User: Which surface of the target does this minibinder cover? The target is a PAS domain-containing protein from Rhodospirillales, possibly just one domain of it.

Target: MLIPHGDFKVARIVKSDFMDIGDLDVPGLLKAHGYWDKVRAGRVGPPRREFRLEALPAEVIPCMAVVDFIGPPLDFYYRFFGTRMVEVAGQELTGRRYHADNISGYGFVNAEIFPIMIEQRRPICSRTQWVSVRGLDITTTTVRLPLSEDGETITGGVTANNFQTGHI

Starting binder: VKKLEKAIEKKLKEIAKIKDKKEKLKELKKFRAALRKKQRSVKTTNKEFSVLFMGLKEVNELIMALESQ

Modelled complex:
């Protein structure tokens, strides 16, 4: 859960759009996708141990998350939540586990998109306009990339994000 | 796309009229499942996919609000 209930503003989703990665001009996301595609080598995704964050540009890594999928029922375990992600979300998620059907705020975006990525067995690219817990208008462009320990079953995901102030 | 938006809005208004909390929650979860099923049949780049995504967001928020009461 990105937002503790009771005492804090809940992040609000204004709009979400979806596109092919080729329609984006966001270099950091294209680099993350390109690296993923190289390492997966034709599999649905690489094993987590083969996806090395340090192989990506230093400016991209803070905007990334690595998530294990646990279940059924589906839970998300955050193995890595970059420092820019923490700043934008207002909360550190590394080492935390969430049930996919019990997530609110921006966590809803992951909870709905990761199952689609799993089913379609391919990256999913989205752009979401939202209001952060601090009341900031943010546009977040995300590529979600499958991870697979055996090359067949999707067991995790990587997100690479770009954050822009304002809504389009 | 506009037709789908109106259909979702109409269904949510119908569900909103349900007074019993338990019945309303059941209908919301049923509608959420239907929206997810329809979304799975649409390409992600189709405008309807985004409309269904936003419909799912609204349904999920209503479910969470009811469960918090």
């Amino acid at each position: 859960m990105l937002i503790p209930h009771g005492d804090f503003k809940v992040a609000r989703i204004v709009k979400s759009d979806f596109m092919d990665i080729g329609d984006l001009d966001v270099p950091g996301l294209l680099k993350a996708h390109g690296y993923w595609d190289k390492v997966r080598a034709g599999r649905v995704g690489p094993p987590r141990r083969e996806f090395r964050l340090e192989a990506l540009p230093a400016e991209v890594i803070p905007c990334m998350a690595v998530v294990d999928f646990i279940g059924p029922p589906l839970d998300f375990y955050y193995r890595f939540f970059g420092t820019r992600m923490v700043e934008v979300a207002g909360q550190e998620l590394t080492g935390r586990r969430y049930h996919a059907d019990n997530i609110s705020g921006y966590g809803f975006v992951n909870a709905e998109i990761f199952p689609i990525m799993i089913e379609q067995r391919r990256p999913i690219c989205s752009r979401t306009q939202w209001v952060s817990v601090r009341g900031l208008d943010i546009t977040t462009t995300t590529v979600r990339l499958p991870l697979s320990e055996d090359g067949e079953t999707i067991t995790g995901g990587v997100t690479a994000n770009n954050f822009q102030t304002g809504h389009i | 796309v506009k037709k789908l938006e109106k259909a979702i809005e109409k269904k949510l208004k119908e569900i909103a009229k349900i007074k019993d909390k338990k019945e309303k929650l059941k209908e919301l979860k049923k509608f959420r499942a239907a929206l997810r099923k329809k979304q799975r049949s649409v390409k992600t780049t189709n405008k309807e996919f985004s409309v269904l995504f936003m419909g799912l967001k609204e349904v999920n928020e209503l479910i969470m609000a009811l469960e918090s009461q």

Reply: It covers a largely hydrophobic patch formed by a target strand, Ile13 to Phe18, and a target helix, Phe108 to Glu119. The binder's third helix lies across it, while Arg36 and Arg40 on its second helix form salt bridges with target Glu112 and Glu119. All structures and outcomes here are computed predictions, not laboratory measurements.

User: Does putting leucine in place of Phe53 and aspartate in place of Asn60 in the binder compromise binding?

Reply: Yes, predicted binding falls sharply. Binder Phe53 nestles among target Ser16, Phe18, Phe108, Val109, Glu112 and Ile113, and Asn60 meets target Phe108. The variant has no reliable placement, and the two edits' effects cannot be separated.

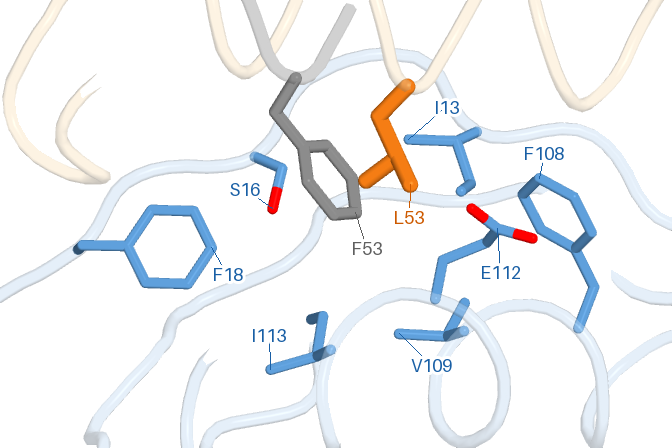
Leucine in place of Phe53 near target Phe18 and Phe108, with the old side chain gray, the new orange and target residues blue. Each close-up shows one of several predicted models, with close polar atoms joined by dashes; the text follows the consensus of the predictions, so the two can differ.

User: Is valine in place of Arg36, with arginine in place of Phe53, better, worse or the same?

Reply: Far worse, by prediction, with no dependable bound arrangement. Losing the salt bridge to target Glu112 and putting charge into a hydrophobic hollow could each contribute.

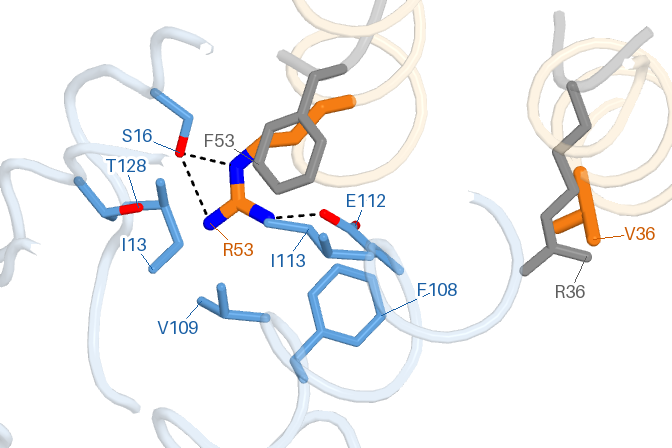
Arginine in place of Phe53 and valine in place of Arg36, near target Phe108 and Glu112.

User: How does isoleucine in place of Phe53 alone alter the interaction?

Reply: The predicted interaction is greatly diminished, and the binder's position becomes uncertain. Hydrophobicity alone seems insufficient: a broad, flat ring probably spans the target's strand and helix as a branched side chain cannot.

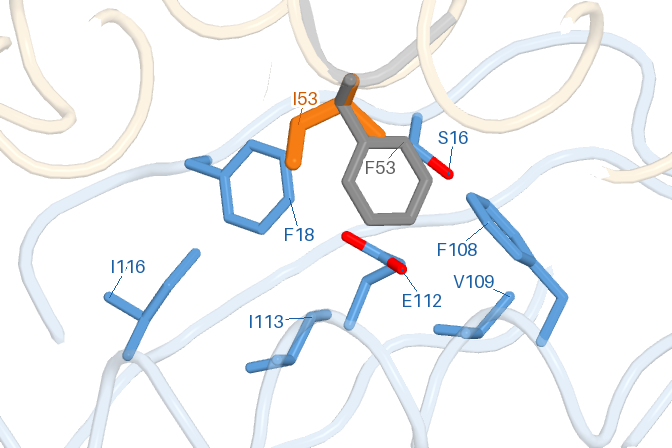
Isoleucine in place of Phe53, overlaid on the earlier pose beside target Phe18 and Phe108.

User: Would arginine in place of Lys57 help or hurt?

Reply: Neither, really, in the prediction. Both long, positive side chains rest against target Ile13 and Phe108. The starting design remains the running best.

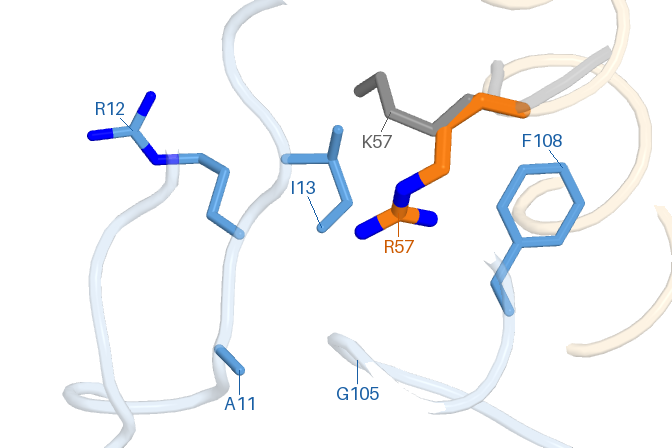
Arginine in place of Lys57, near target Ile13 and Phe108.

User: Do alanine in place of Gln39 and tyrosine in place of Arg40 compromise binding?

Reply: No, they are a predicted improvement, and both carry forward. Alanine sits against target Ile116, which glutamine only grazes. Tyrosine trades the salt bridge for packing across target Pro115, Ile116 and Glu119, and the binder's backbone at positions 39 to 41 gains hydrogen bonds to target Gln120.

Binder Asn46 also gains target Phe18 and Met19, while binder Thr44, Thr45 and Met54 lose target Arg122, Met19 and Ile13, respectively. A closer fit between helices may explain the gain, though neither edit can take sole credit.

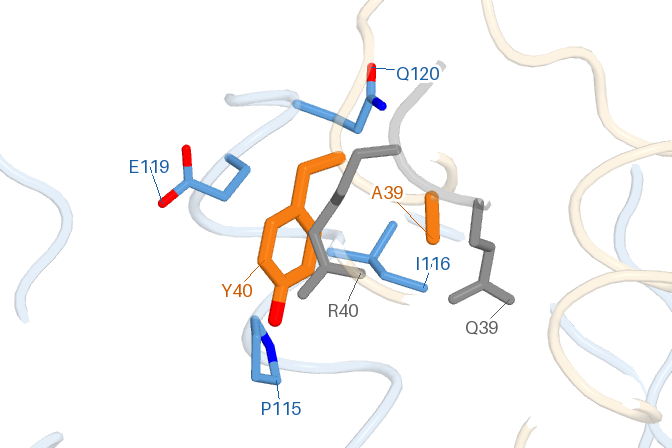
Alanine in place of Gln39 and tyrosine in place of Arg40, near target Pro115, Ile116 and Gln120.

User: Is proline in place of Val42, with glutamine in place of Lys57, better, worse or the same as the running best?

Reply: About the same, as modelled, so neither is kept. Proline, like valine, only skims target Gln120. Glutamine retains the packing against target Ile13 and Phe108 and adds a hydrogen bond to the former's backbone.

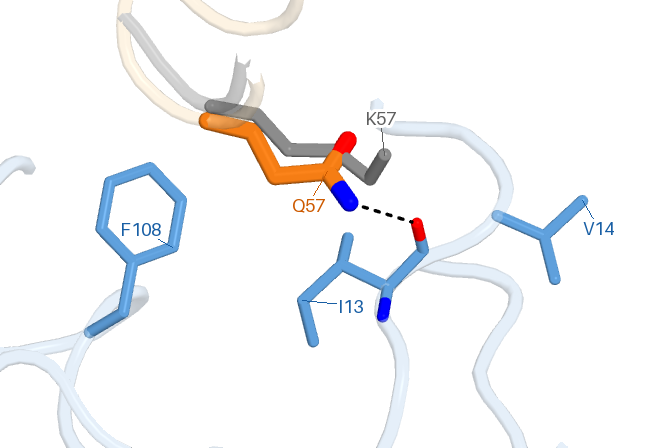
Glutamine in place of Lys57, near target Ile13 and Phe108.

User: State how isoleucine in place of Ala39 and arginine in place of Lys57 alter the interaction.

Reply: The computed interaction is much diminished. Isoleucine still meets target Ile116, but its backbone bond to target Gln120 disappears. Arginine bonds to the backbone of target Ile13, yet both it and binder Leu56 lose target Phe108. Either edit could contribute.

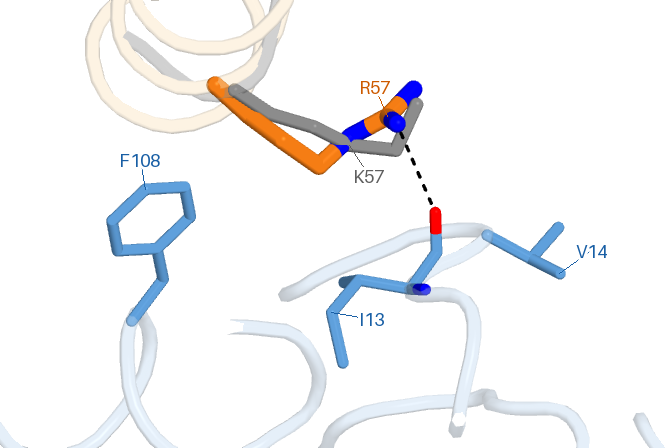
Arginine in place of Lys57, near target Ile13, Val14 and Phe108.

User: Would arginine in place of Lys57 alone help or hurt now?

Reply: It is predicted to hurt. It keeps target Ile13 and Phe108, so the contacts do not explain the drop. An edit that is neutral in one design can be costly in another.

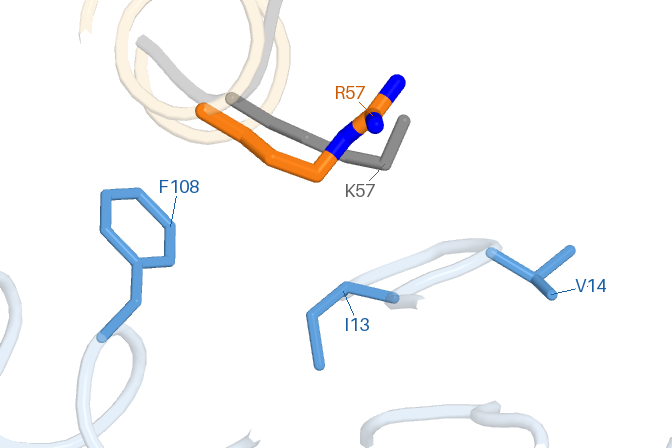
Arginine in place of Lys57, beside target Ile13 and Phe108.

User: Does leucine in place of Asn46 compromise binding?

Reply: Yes, severely, according to the prediction. Both residues contact target Phe18 and Met19, but leucine cannot make asparagine's hydrogen bond to target Asp20. This edge of the patch probably needs a polar partner.

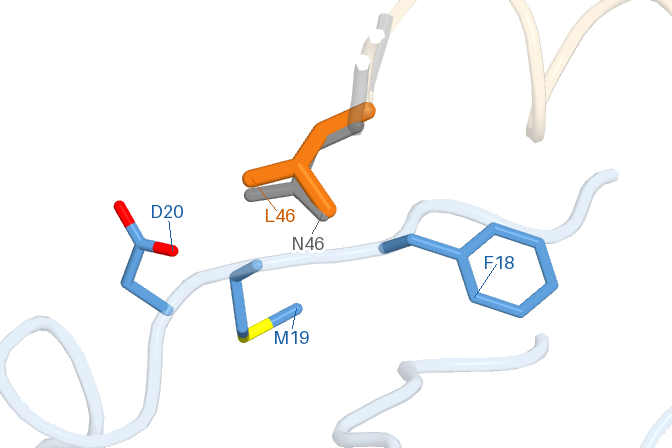
Leucine in place of Asn46, near target Phe18, Met19 and Asp20.

User: Is asparagine in place of Arg36, with methionine in place of Ser50, better, worse or the same?

Reply: Predicted to be far worse, with no trustworthy placement. In the running best, Arg36 pairs with target Glu112 and Ser50 bonds to the backbone of target Phe18. The edits remove both the charge and the hydroxyl, and either might matter.

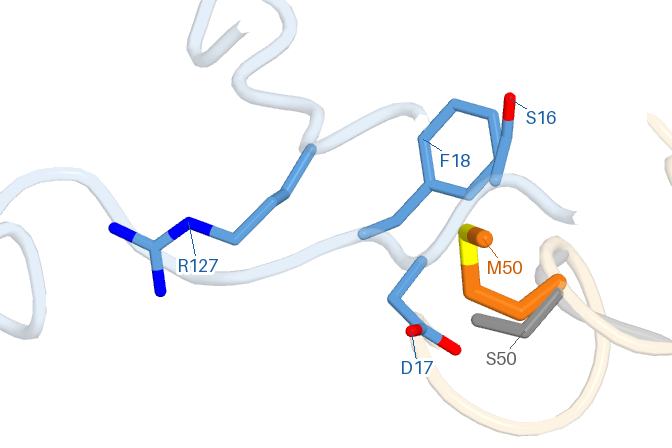
Methionine in place of Ser50, overlaid on the earlier pose near target Ser16 and Phe18.

User: How do asparagine in place of Phe53 and tryptophan in place of Lys57 alter the interaction?

Reply: The modelled interaction is sharply diminished, and no convincing complex emerges. Losing the ring that lies between target Phe18 and Phe108 is a likely cause, while tryptophan's own effect is unknown.

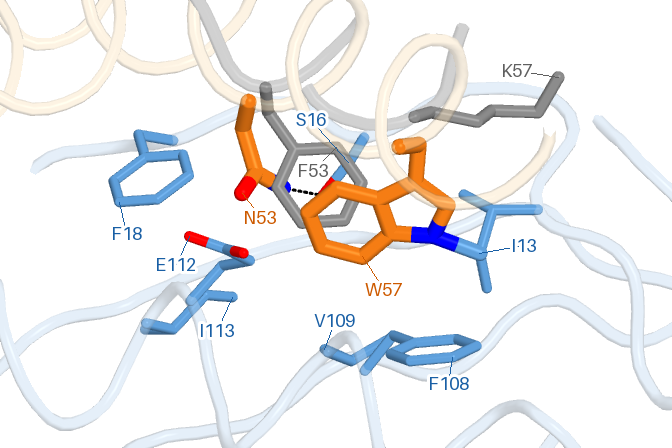
Asparagine in place of Phe53 and tryptophan in place of Lys57, near target Ile13, Phe18 and Phe108.

User: Would isoleucine in place of Leu56 help or hurt?

Reply: Neither, by prediction, so leucine stays. Both touch target Phe108 and Glu112. Binder Asn60 loses a hydrogen bond to target Glu112, and binder Met64 loses target Ile103, at no evident cost.

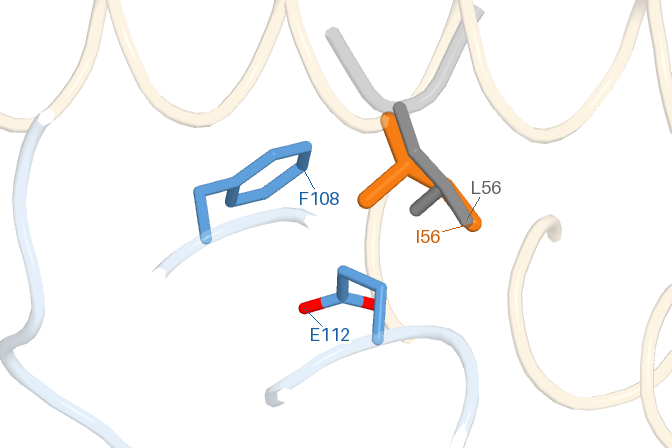
Isoleucine in place of Leu56, near target Phe108 and Glu112.

User: Does threonine in place of Ala39 compromise binding?

Reply: Yes, predicted binding is weaker. The contacts with target Ile116 and Gln120 survive, but binder Leu56 loses target Phe108, as in the variant with isoleucine here. A branched side chain may nudge the binder out of its close fit.

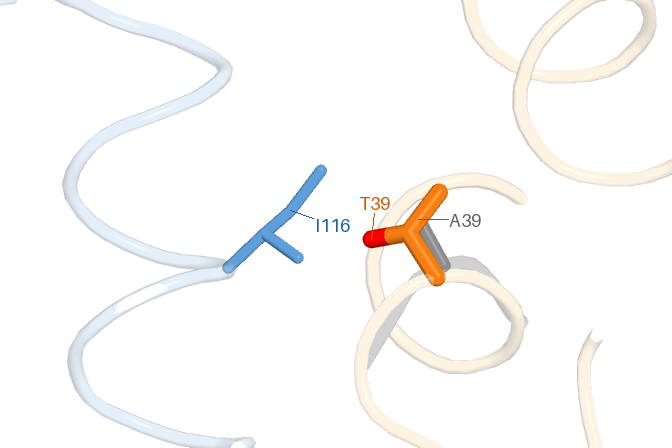
Threonine in place of Ala39, beside target Ile116.

User: Is arginine in place of Ser50, with leucine in place of Ile63, better, worse or the same?

Reply: Far worse, as computed. Arginine swaps the bond to the backbone of target Phe18 for a salt bridge with target Asp17, and binder Ala39 loses its bond to target Gln120. Leucine gives up a faint contact with target Ile103. Bulk at position 50 is a plausible cause, though it is not isolated.

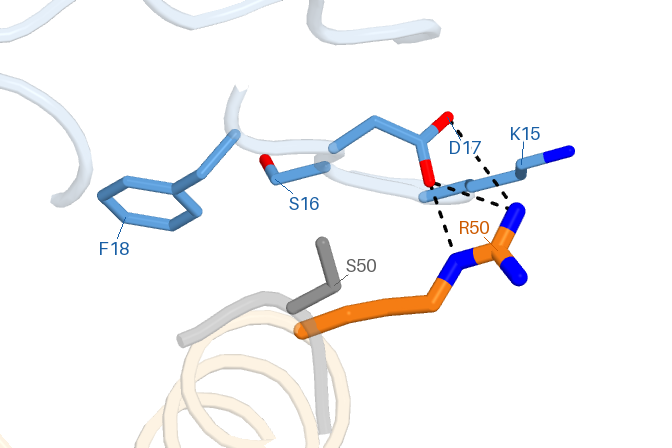
Arginine in place of Ser50, near target Asp17 and Phe18.

User: State how arginine in place of Tyr40 and alanine in place of Ser50 alter the interaction.

Reply: They leave its predicted strength about unaltered, and neither is kept. Arginine loses target Pro115, and alanine cannot bond to target Phe18. The binder shifts, releasing the backbone bonds from its positions 39 to 41 and Ala39's contact with target Ile116. New contacts may compensate: binder Arg36, Val42 and Thr44 engage target Asp101, Gln120 and Ile124, respectively.

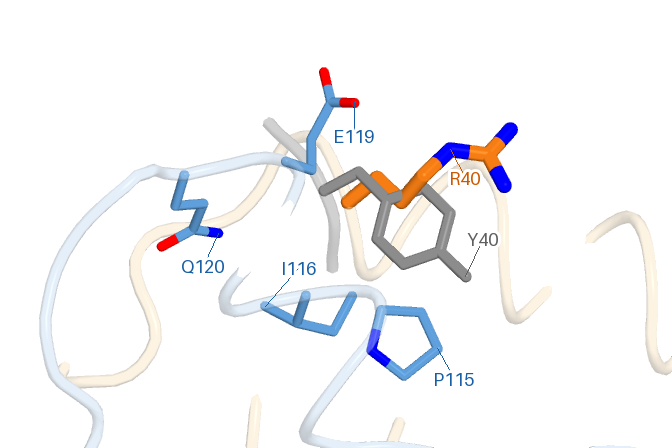
Arginine in place of Tyr40, near target Pro115, Ile116 and Glu119.

User: Would asparagine in place of Ser41 help or hurt?

Reply: It is predicted to help, and joins the running best. Either residue in this binder loop bonds to target Gln120 through its backbone, so the contacts leave the gain unexplained.

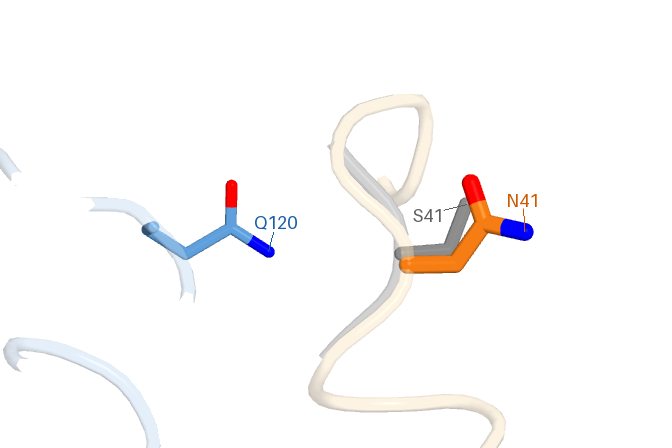
Asparagine in place of Ser41, beside target Gln120.

User: Do valine in place of Asn46 and lysine in place of Ser50 compromise binding?

Reply: Yes, expected binding drops steeply, and the binder cannot be placed reliably. Valine lacks the amide that bonds to target Asp20, while lysine may crowd the target strand near Phe18. Either could be responsible.

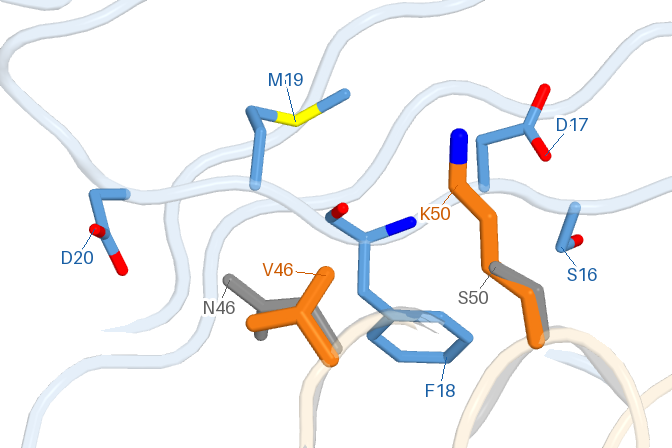
Valine in place of Asn46 and lysine in place of Ser50, overlaid on the earlier pose near target Phe18 and Asp20.

User: Is threonine in place of Ser50, with glutamine in place of Asn60, better, worse or the same?

Reply: About the same in the prediction, so neither carries forward. Threonine loses serine's hydrogen bond and only brushes target Lys15 to Phe18. Glutamine keeps target Phe108 but loses target Ile103. Small size may matter more at position 50 than the bond does.

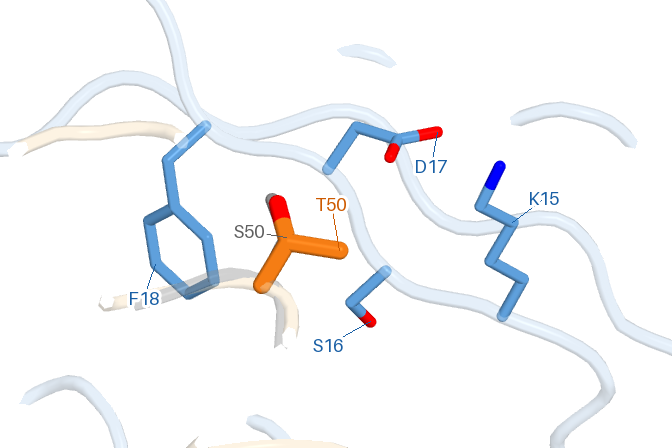
Threonine in place of Ser50, near target Ser16, Asp17 and Phe18.

User: How do leucine in place of Phe49 and lysine in place of Asn60 alter the interaction?

Reply: The predicted interaction is enhanced, and both edits are kept. Leucine holds target Phe18 and Ile116 but no longer reaches target Gln120. Lysine retains target Phe108 and replaces packing against target Ile103 with a hydrogen bond to its backbone. Binder Leu56 gains target Glu112, while binder Tyr40 loses its bond to target Gln120. Lysine's longer reach may help, but neither edit is tested alone.

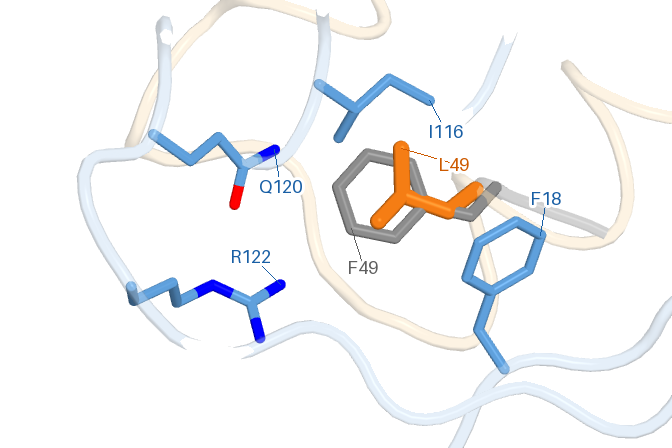
Leucine in place of Phe49, near target Phe18, Ile116 and Gln120.

User: Which design is best overall?

Reply: This last variant, which is predicted to bind far better than the start, with a confidently modelled interface. It carries Ala39, Tyr40, Asn41, Leu49 and Lys60.

Final binder: VKKLEKAIEKKLKEIAKIKDKKEKLKELKKFRAALRKKAYNVKTTNKELSVLFMGLKEVKELIMALESQ

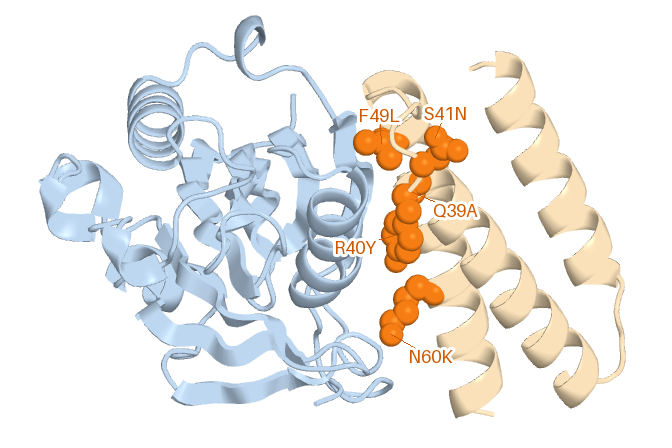
The final complex, with the target pale blue, the binder pale orange and side chains that differ from the start as orange spheres.

User: What does this target want from a binder?

Reply: The predictions favor phenylalanine at binder position 53, between the target's strand and helix, with a hydrophobic residue at 49 against target Phe18 and Ile116. They also favor asparagine at 46, bonding to target Asp20, and a small residue at 50.

Along the target helix, the preferred binder combination is compact Ala39, aromatic Tyr40 and Asn41, with backbone bonds to target Gln120. In the best design, binder Arg36 pairs with target Asp101 and Glu112. The long chains of binder Lys57 and Lys60 lie against target Phe108 and bond to the target's backbone.

The predictions argue against replacing the ring at binder position 53, branching at 39, a hydrophobic residue at 46, and arginine at 57 once Ala39 and Tyr40 are present. Long side chains at 50 and loss of Arg36 also look unfavorable, although that evidence comes only from paired edits.